Client: The target is Mini-ribonuclease 3 from the Terrabacteria group: MIDPHRLSGADLAFIGDAYYELKIRHYLLSKGITNLQKLHDYSVKYVSRTAQHFIINKIFDDLNPEEIRIFKRGRNYQYKTKTDDYINASGFEAVIGYLYLQENFERLDSIISKAIMIIEGNNNE
The starting design is a 66-residue minibinder: SSASLRRLIDAAFREAARELYDAAKEIAKNHGGGRRAFKRAIKRAFKRTFKTYLREFREVRRANSS

Co-folded model of the target and the binder:
């Protein structure tokens, strides 16, 4: 049994990055985007560091106290870049990784659905 | 576009997600030492999802276009 509380914020973010991208690509394929270059280009709109930063700023108040703790853990590890986009995207990914390892798919799908709606509602910037 | 294509995409996603979960378990056991296994699981998951979808999509298109 996995205990995600014993994983570093970096490990949680690494897992969350992979799952989030997989879920977004699944979503886009389900909508009929089958050209590989378009699939890649469209996925970037949802999974980029800038997009993730924008998403977390919109949903932060919807996070429960445990998710906020995990977000902070994911924010705190060192990278060469110190931009808010990069730091906050890592926190968002850590929350995704945490929920995924907890098998809390109902909450996970809710958060990812909100993420998709936020990006699609802000298509022009 | 058909229900059968949607079922194939969903099945490929579930299988890829399961492989990713298994790789995450390896990371948890090794306290971050399993990052290579995790990267391989990611690549395999993407390959499986795309390969399955593209094969079935091409077969549906060929049947409808010939």
């Amino acid at each position: 049994m996995i205990d995600p509380h014993r994983l570093s914020g970096a490990d949680l973010a690494f897992i969350g990055d992979a799952y989030y991208e997989l879920k977004i690509r699944h979503y886009l394929l389900s909508k009929g985007i089958t050209n590989l270059q378009k699939l890649h280009d469209y996925s970037v709109k949802y999974v980029s560091r800038t997009a993730q930063h924008f998403i977390i700023n919109k949903i932060f108040d919807d996070l429960n106290p445990e998710e906020i703790r995990i977000f902070k853990r994911g924010r705190n590890y060192q990278y060469k870049t110190k931009t808010d986009d990069y730091i906050n995207a890592s926190g968002f990914e850590a929350v995704i990784g945490y929920l995924y390892l907890q098998e809390n798919f109902e909450r996970l799908d809710s958060i990812i659905s909100k993420a998709i709606m936020i990006i699609e509602g802000n298509n022009n910037e | 576009s058909s229900a059968s294509l949607r079922r194939l995409i969903d099945a490929a996603f579930r299988e890829a997600a399961r492989e990713l979960y298994d790789a995450a378990k390896e990371i948890a056991k090794n306290h971050g030492g399993g990052r290579r296994a995790f990267k391989r699981a990611i690549k395999r998951a993407f390959k499986r999802t795309f390969k399955t979808y593209l094969r079935e999509f091409r077969e549906v298109r060929r049947a409808n276009s010939s």
What is the site like?

Consultant: It is a mostly helical surface, where the binder's two helices cover target Phe14, Ile15, Ala18, Tyr19, Leu22 and Leu29. Polar target residues nearby include Asp11, His26, Tyr100 and Glu103. All structures and binding effects here come from computation, not laboratory measurement.

Client: Binder Ala17 has a backbone hydrogen bond with target Tyr100. What is the net effect of A17F?

Consultant: A predicted loss in binding. The mutant has no reliable placement, perhaps because a ring crowds this close approach.

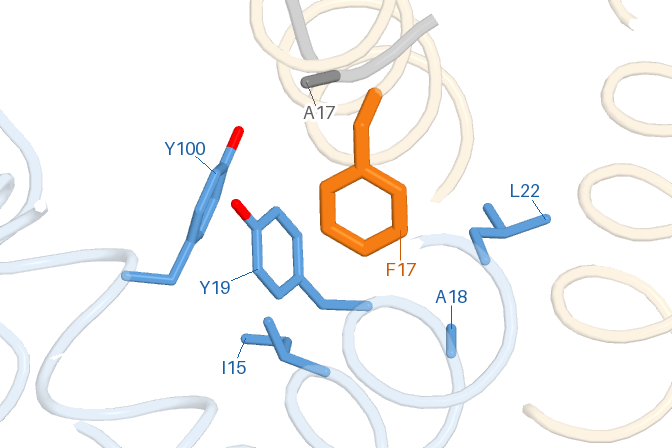
A17F near target Tyr19, Leu22 and Tyr100, with the old side chain gray, the new one orange and target residues blue. Dashes in these pictures mark polar contacts in a single prediction; the text counts only contacts that most of the models share.

Client: Binder Phe13 rests against target Tyr19, Leu22, Lys23 and His26, Ala16 against target Leu22, and Phe46 against target Glu21 and Leu22. Is a mutant with F13M, A16E and F46L better or worse to order?

Consultant: Much worse, with binding predicted to drop and the pose uncertain. Losing two rings and adding charge around target Leu22 could all contribute.

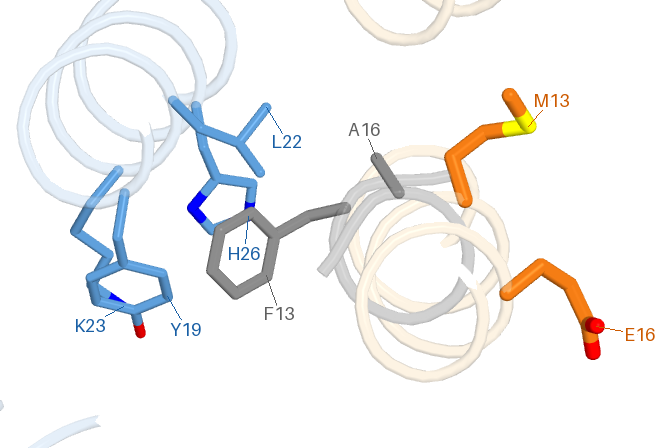
F13M and A16E, laid onto the earlier pose, near target Tyr19, Leu22, Lys23 and His26.

Client: Binder Phe38 meets target Phe14, Ile15 and Ala18, and Lys39 meets target Phe14. Do F38S and K39R, together with F13L, improve or worsen binding?

Consultant: They are predicted to worsen it. No dependable complex emerges. Smaller side chains at binder positions 13 and 38 probably leave hydrophobic surface uncovered, though neither edit is isolated.

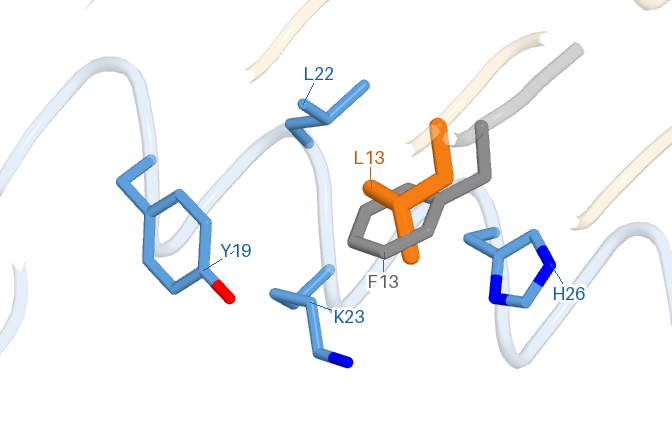
F13L near target Tyr19, Leu22, Lys23 and His26.

Client: Binder Tyr21 touches target Ile2, Tyr100, Leu101 and Glu103, hydrogen bonding to Glu103 and, through backbone, Tyr100. Binder Arg6 and Gly32 lack steady contacts. Do R6Q, Y21R and G32D reduce affinity?

Consultant: No, predicted affinity increases, and this mutant becomes the current lead. Binder Gln6 hydrogen bonds to target Ser30, Arg21 keeps the backbone bond and lies against target Tyr100 and Glu103, and Asp32 makes no lasting contact. A positive charge near that glutamate plausibly helps, but the three edits share the credit.

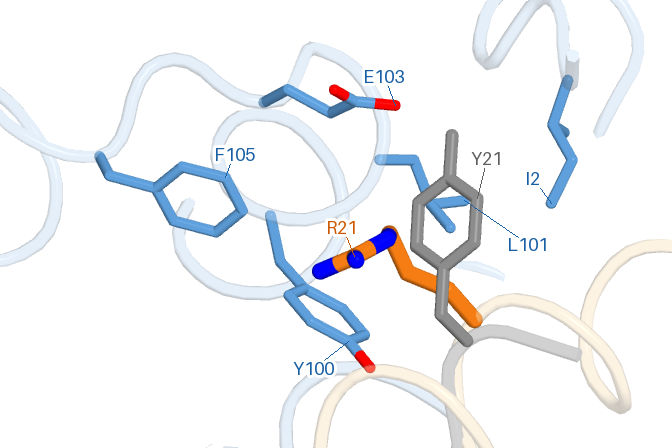
Y21R near target Ile2, Tyr100, Leu101 and Glu103.

Client: Binder His31 hydrogen bonds to target Asp11. Binder Arg35 forms a salt bridge with that aspartate, bonds to target Ala10's backbone and touches target Phe14. Do H31Y and R35L, plus F13S, make binding tighter or looser?

Consultant: Far looser than the current lead, by prediction, with no settled pose. Serine probably cannot replace binder Phe13's broad packing, but the other edits confound that reading.

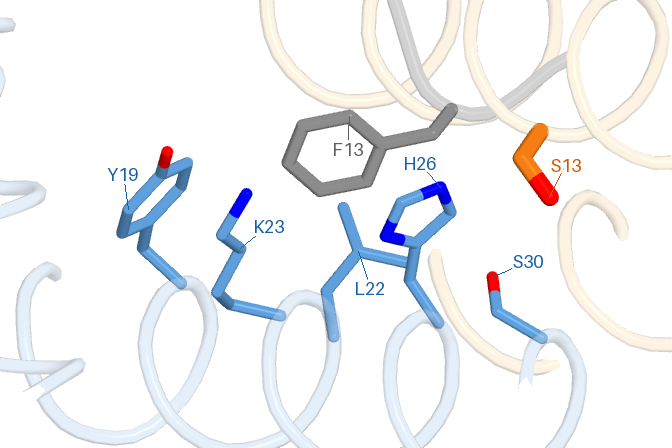
F13S, laid onto the earlier pose, near target Tyr19, Leu22, Lys23 and His26.

Client: Binder Phe57 leans on target Thr34. Does F57H weaken or strengthen the association?

Consultant: It weakens the modelled association. Histidine still reaches target Thr34, so the contacts don't explain the loss. A more polar ring may suit this spot less well.

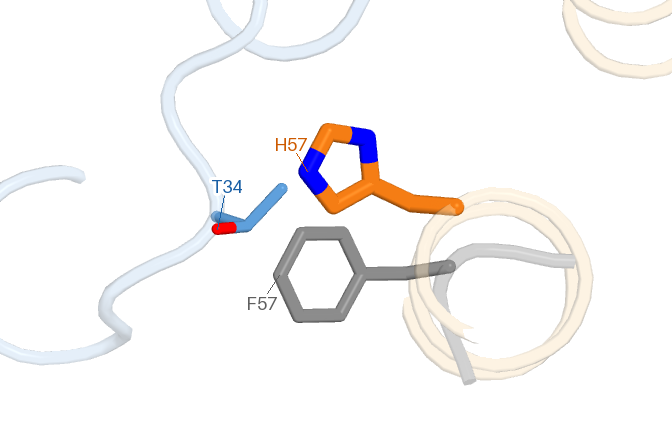
F57H beside target Thr34.

Client: Binder Ser2 has no steady target contact. What is the net effect of S2R?

Consultant: No net effect is predicted, and the edit isn't kept. Arginine finds no partner either, presumably being too far from the target.

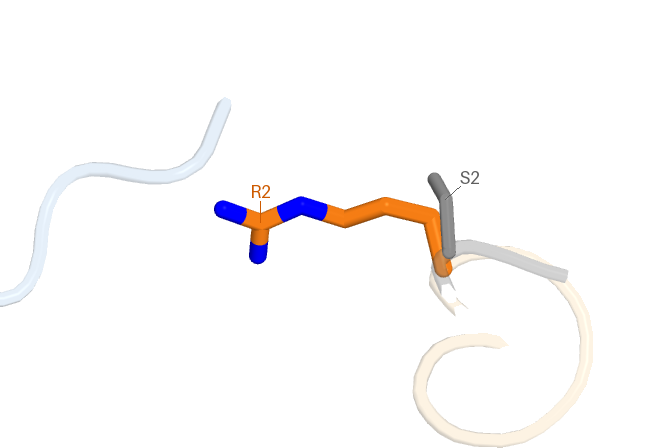
S2R, with no target residue close enough to draw.

Client: Binder Arg21 sits against target Tyr100 and Glu103, Lys25 against target Ile2, and Phe57 against target Thr34. Would R21H, K25I and F57N together bind better or worse?

Consultant: Worse, according to the prediction. Binder His21 hydrogen bonds to target Glu103 and Ile25 still meets target Ile2, but Asn57 loses contact. That lost packing, or less positive charge near the glutamate, could be responsible.

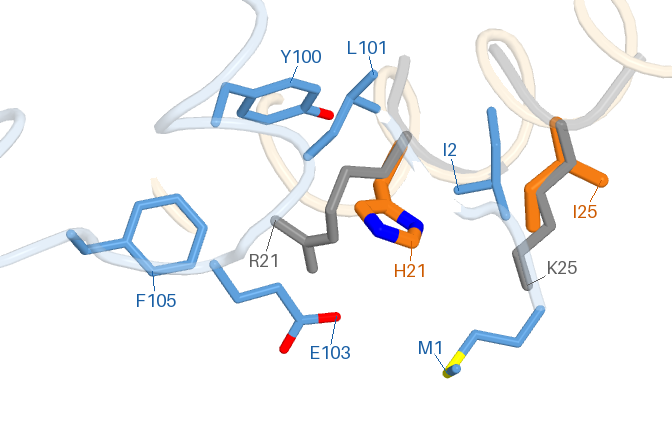
R21H and K25I near target Ile2, Tyr100 and Glu103.

Client: Binder Phe38 covers target Phe14, Ile15 and Ala18. Does F38W improve or worsen binding?

Consultant: It worsens computed binding. Tryptophan retains only target Ile15, suggesting that the larger ring fits this patch poorly.

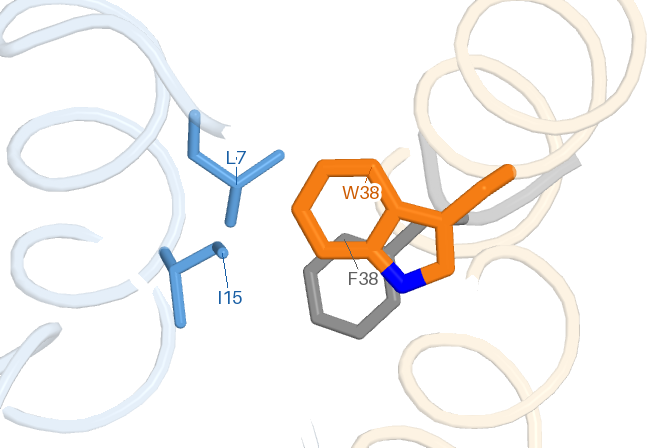
F38W near target Leu7 and Ile15, with the old binder laid onto the new pose.

Client: Binder Phe13 touches target Tyr19, Leu22, Lys23 and His26, Ala24 touches target Ile15, and Phe57 touches target Thr34. Do F13R, A24L and F57L reduce affinity?

Consultant: Yes, predicted affinity falls sharply, and the placement becomes unreliable. Positive charge near target Lys23 and extra bulk against target Ile15 are both suspects.

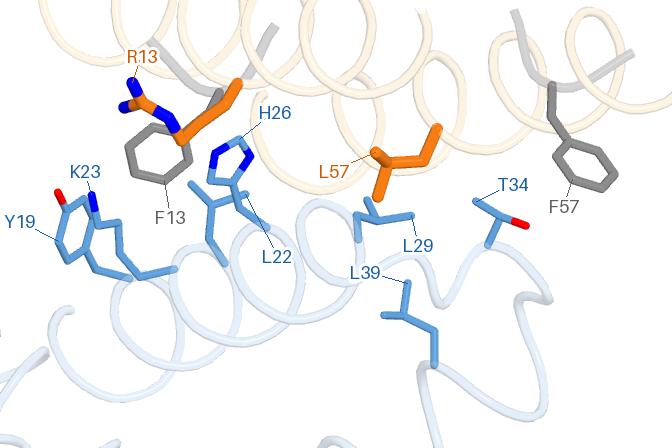
F13R and F57L near target Tyr19, Leu22, Lys23, His26 and Thr34.

Client: Binder Arg35 engages target Ala10, Asp11 and Phe14, including that salt bridge. Does R35A bind more tightly or more loosely?

Consultant: Far more tightly in the prediction, making it the current lead. Alanine only grazes target Phe14. Binder Leu20, Ala28 and Phe38 gain contacts with target Tyr100, Ile2 and Asp11 respectively, while binder Ala16 and Ile27 lose theirs. Removing the long side chain may let the helices settle better, outweighing the salt bridge.

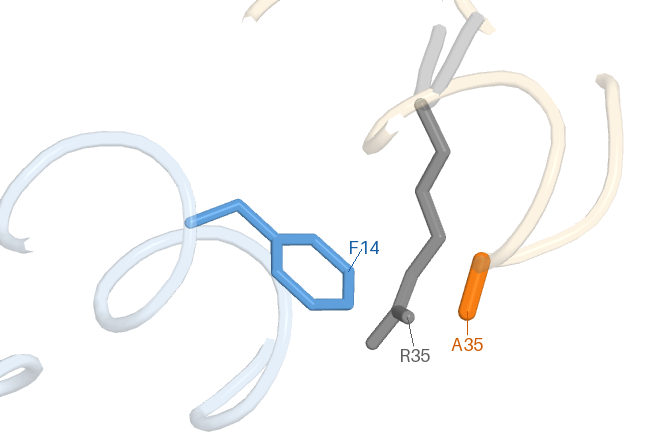
R35A beside target Phe14, with the old binder laid onto the new pose.

Client: In the current lead, binder Arg21 has a salt bridge with target Glu103 as well as its contacts with target Tyr100. Does R21K weaken or strengthen the association?

Consultant: It is predicted to weaken it greatly, leaving no trustworthy pose. Lysine keeps the charge, so arginine's reach and flat, hydrogen-bonding tip probably matter too.

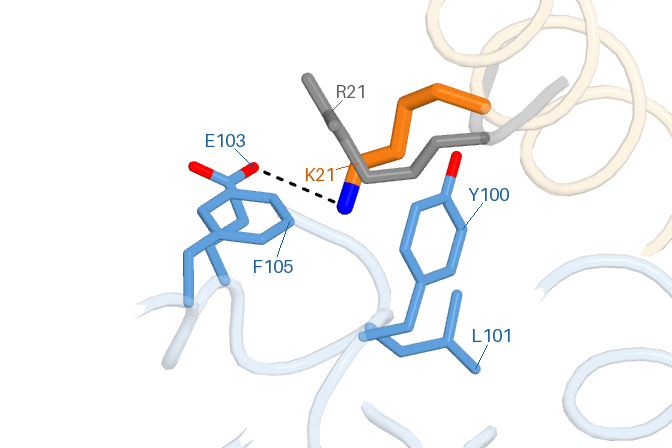
R21K near target Tyr100, Leu101 and Glu103.

Client: Binder Tyr53 hydrogen bonds to target His26 and rests on target Leu29. What is the net effect of Y53D with F13W and R21M, which replace the ring against target Tyr19 and the partner of target Glu103?

Consultant: A large predicted loss, without a credible complex. Three well-connected binder residues change at once, so the blame can't be assigned.

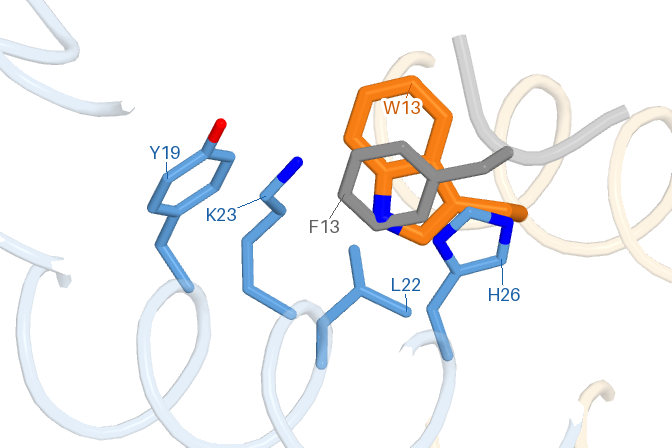
F13W near target Tyr19, Leu22, Lys23 and His26.

Client: Binder Asp10 hydrogen bonds to target His26. Would D10E be better or worse to order?

Consultant: Neither; predicted binding is about the same, and the current lead stays. Glutamate preserves that bond, so either acid seems adequate. Binder Gln6 loses its bond to target Ser30 at no evident cost.

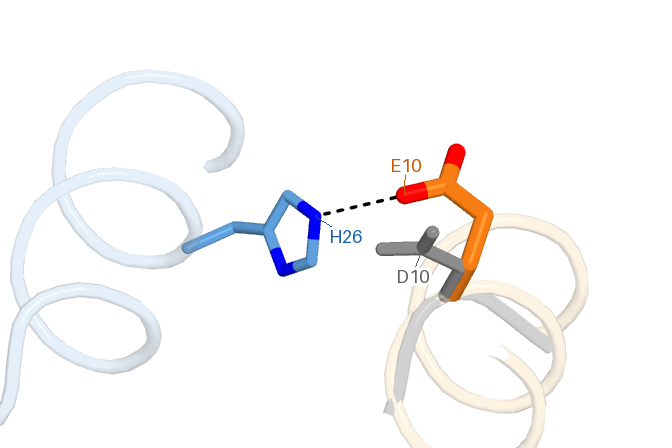
D10E beside target His26.

Client: Binder Arg58 just brushes target Leu36. Does R58M improve or worsen binding?

Consultant: It worsens predicted binding substantially, and the pose is no longer dependable. Such a faint contact doesn't explain the result.

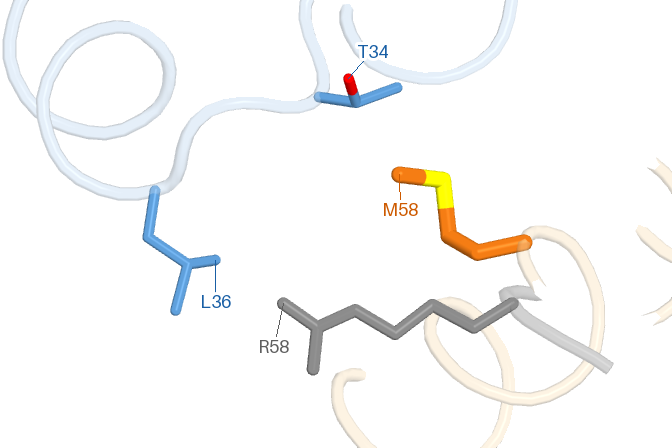
R58M, laid onto the earlier pose, near target Thr34 and Leu36.

Client: Binder Arg21 pairs with target Glu103. Does R21E reduce affinity?

Consultant: Yes, expected affinity decreases steeply, with no convincing placement. The two glutamates probably repel, although lysine's result suggests that losing arginine is costly in itself.

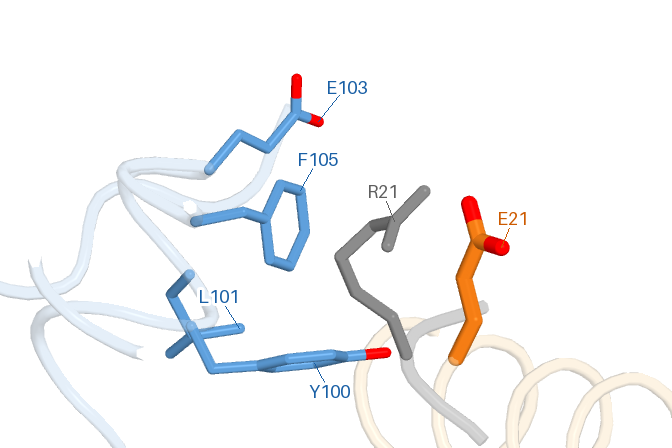
R21E near target Tyr100, Leu101 and Glu103.

Client: Binder Ala24 nestles against target Ile15. Does A24G bind more tightly or more loosely?

Consultant: Much more loosely, the prediction says, and its pose is unresolved. Glycine removes the contacting methyl group and may also destabilize the helix.

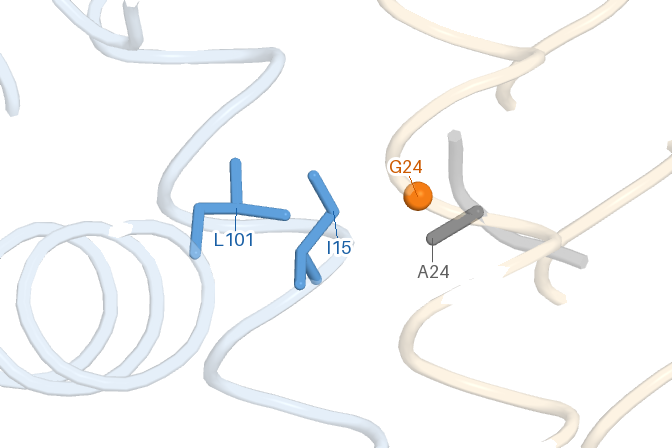
A24G near target Ile15 and Leu101.

Client: Which design is best overall?

Consultant: The one carrying R6Q, Y21R, G32D and R35A, which has a confidently modelled interface and is predicted to bind far better than the start.
Its sequence is: SSASLQRLIDAAFREAARELRDAAKEIAKNHDGGARAFKRAIKRAFKRTFKTYLREFREVRRANSS

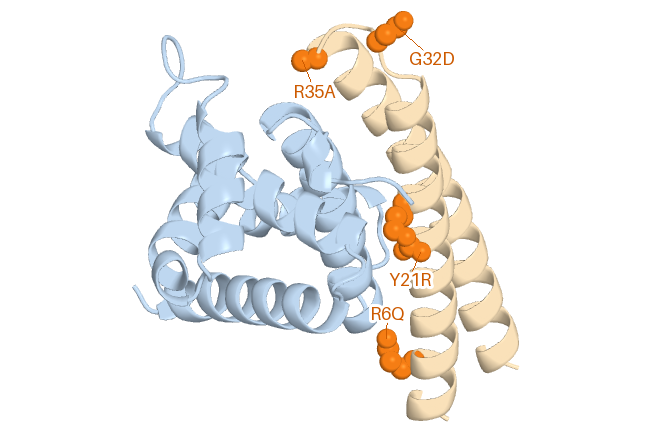
The final complex, with the target pale blue, the binder pale orange and side chains that differ from the start as orange spheres.

Client: What does this target want from a binder?

Consultant: The predictions favor broad hydrophobic coverage. Binder Phe13, Leu20, Phe46 and Phe50 cover the region around target Tyr19 and Leu22, Phe38 and Ile42 meet target Ile15, and Tyr53, Leu54 and Phe57 gather around target Leu29. Single edits support phenylalanine at binder positions 38 and 57. Every mutant replacing Phe13 fares worse, but each has other edits too.

Among polar contacts, they favor arginine at binder position 21, facing target Glu103, and accept either acid at 10, facing target His26. Alanine is preferred at binder positions 17, 24 and 35, and Arg58 is worth keeping for unclear reasons.

On the binder, they argue against a bulky ring at 17, glycine at 24, tryptophan at 38, histidine at 57, and lysine or glutamate at 21. They also caution against keeping a salt bridge for its own sake, since the design does better with alanine than with arginine at 35.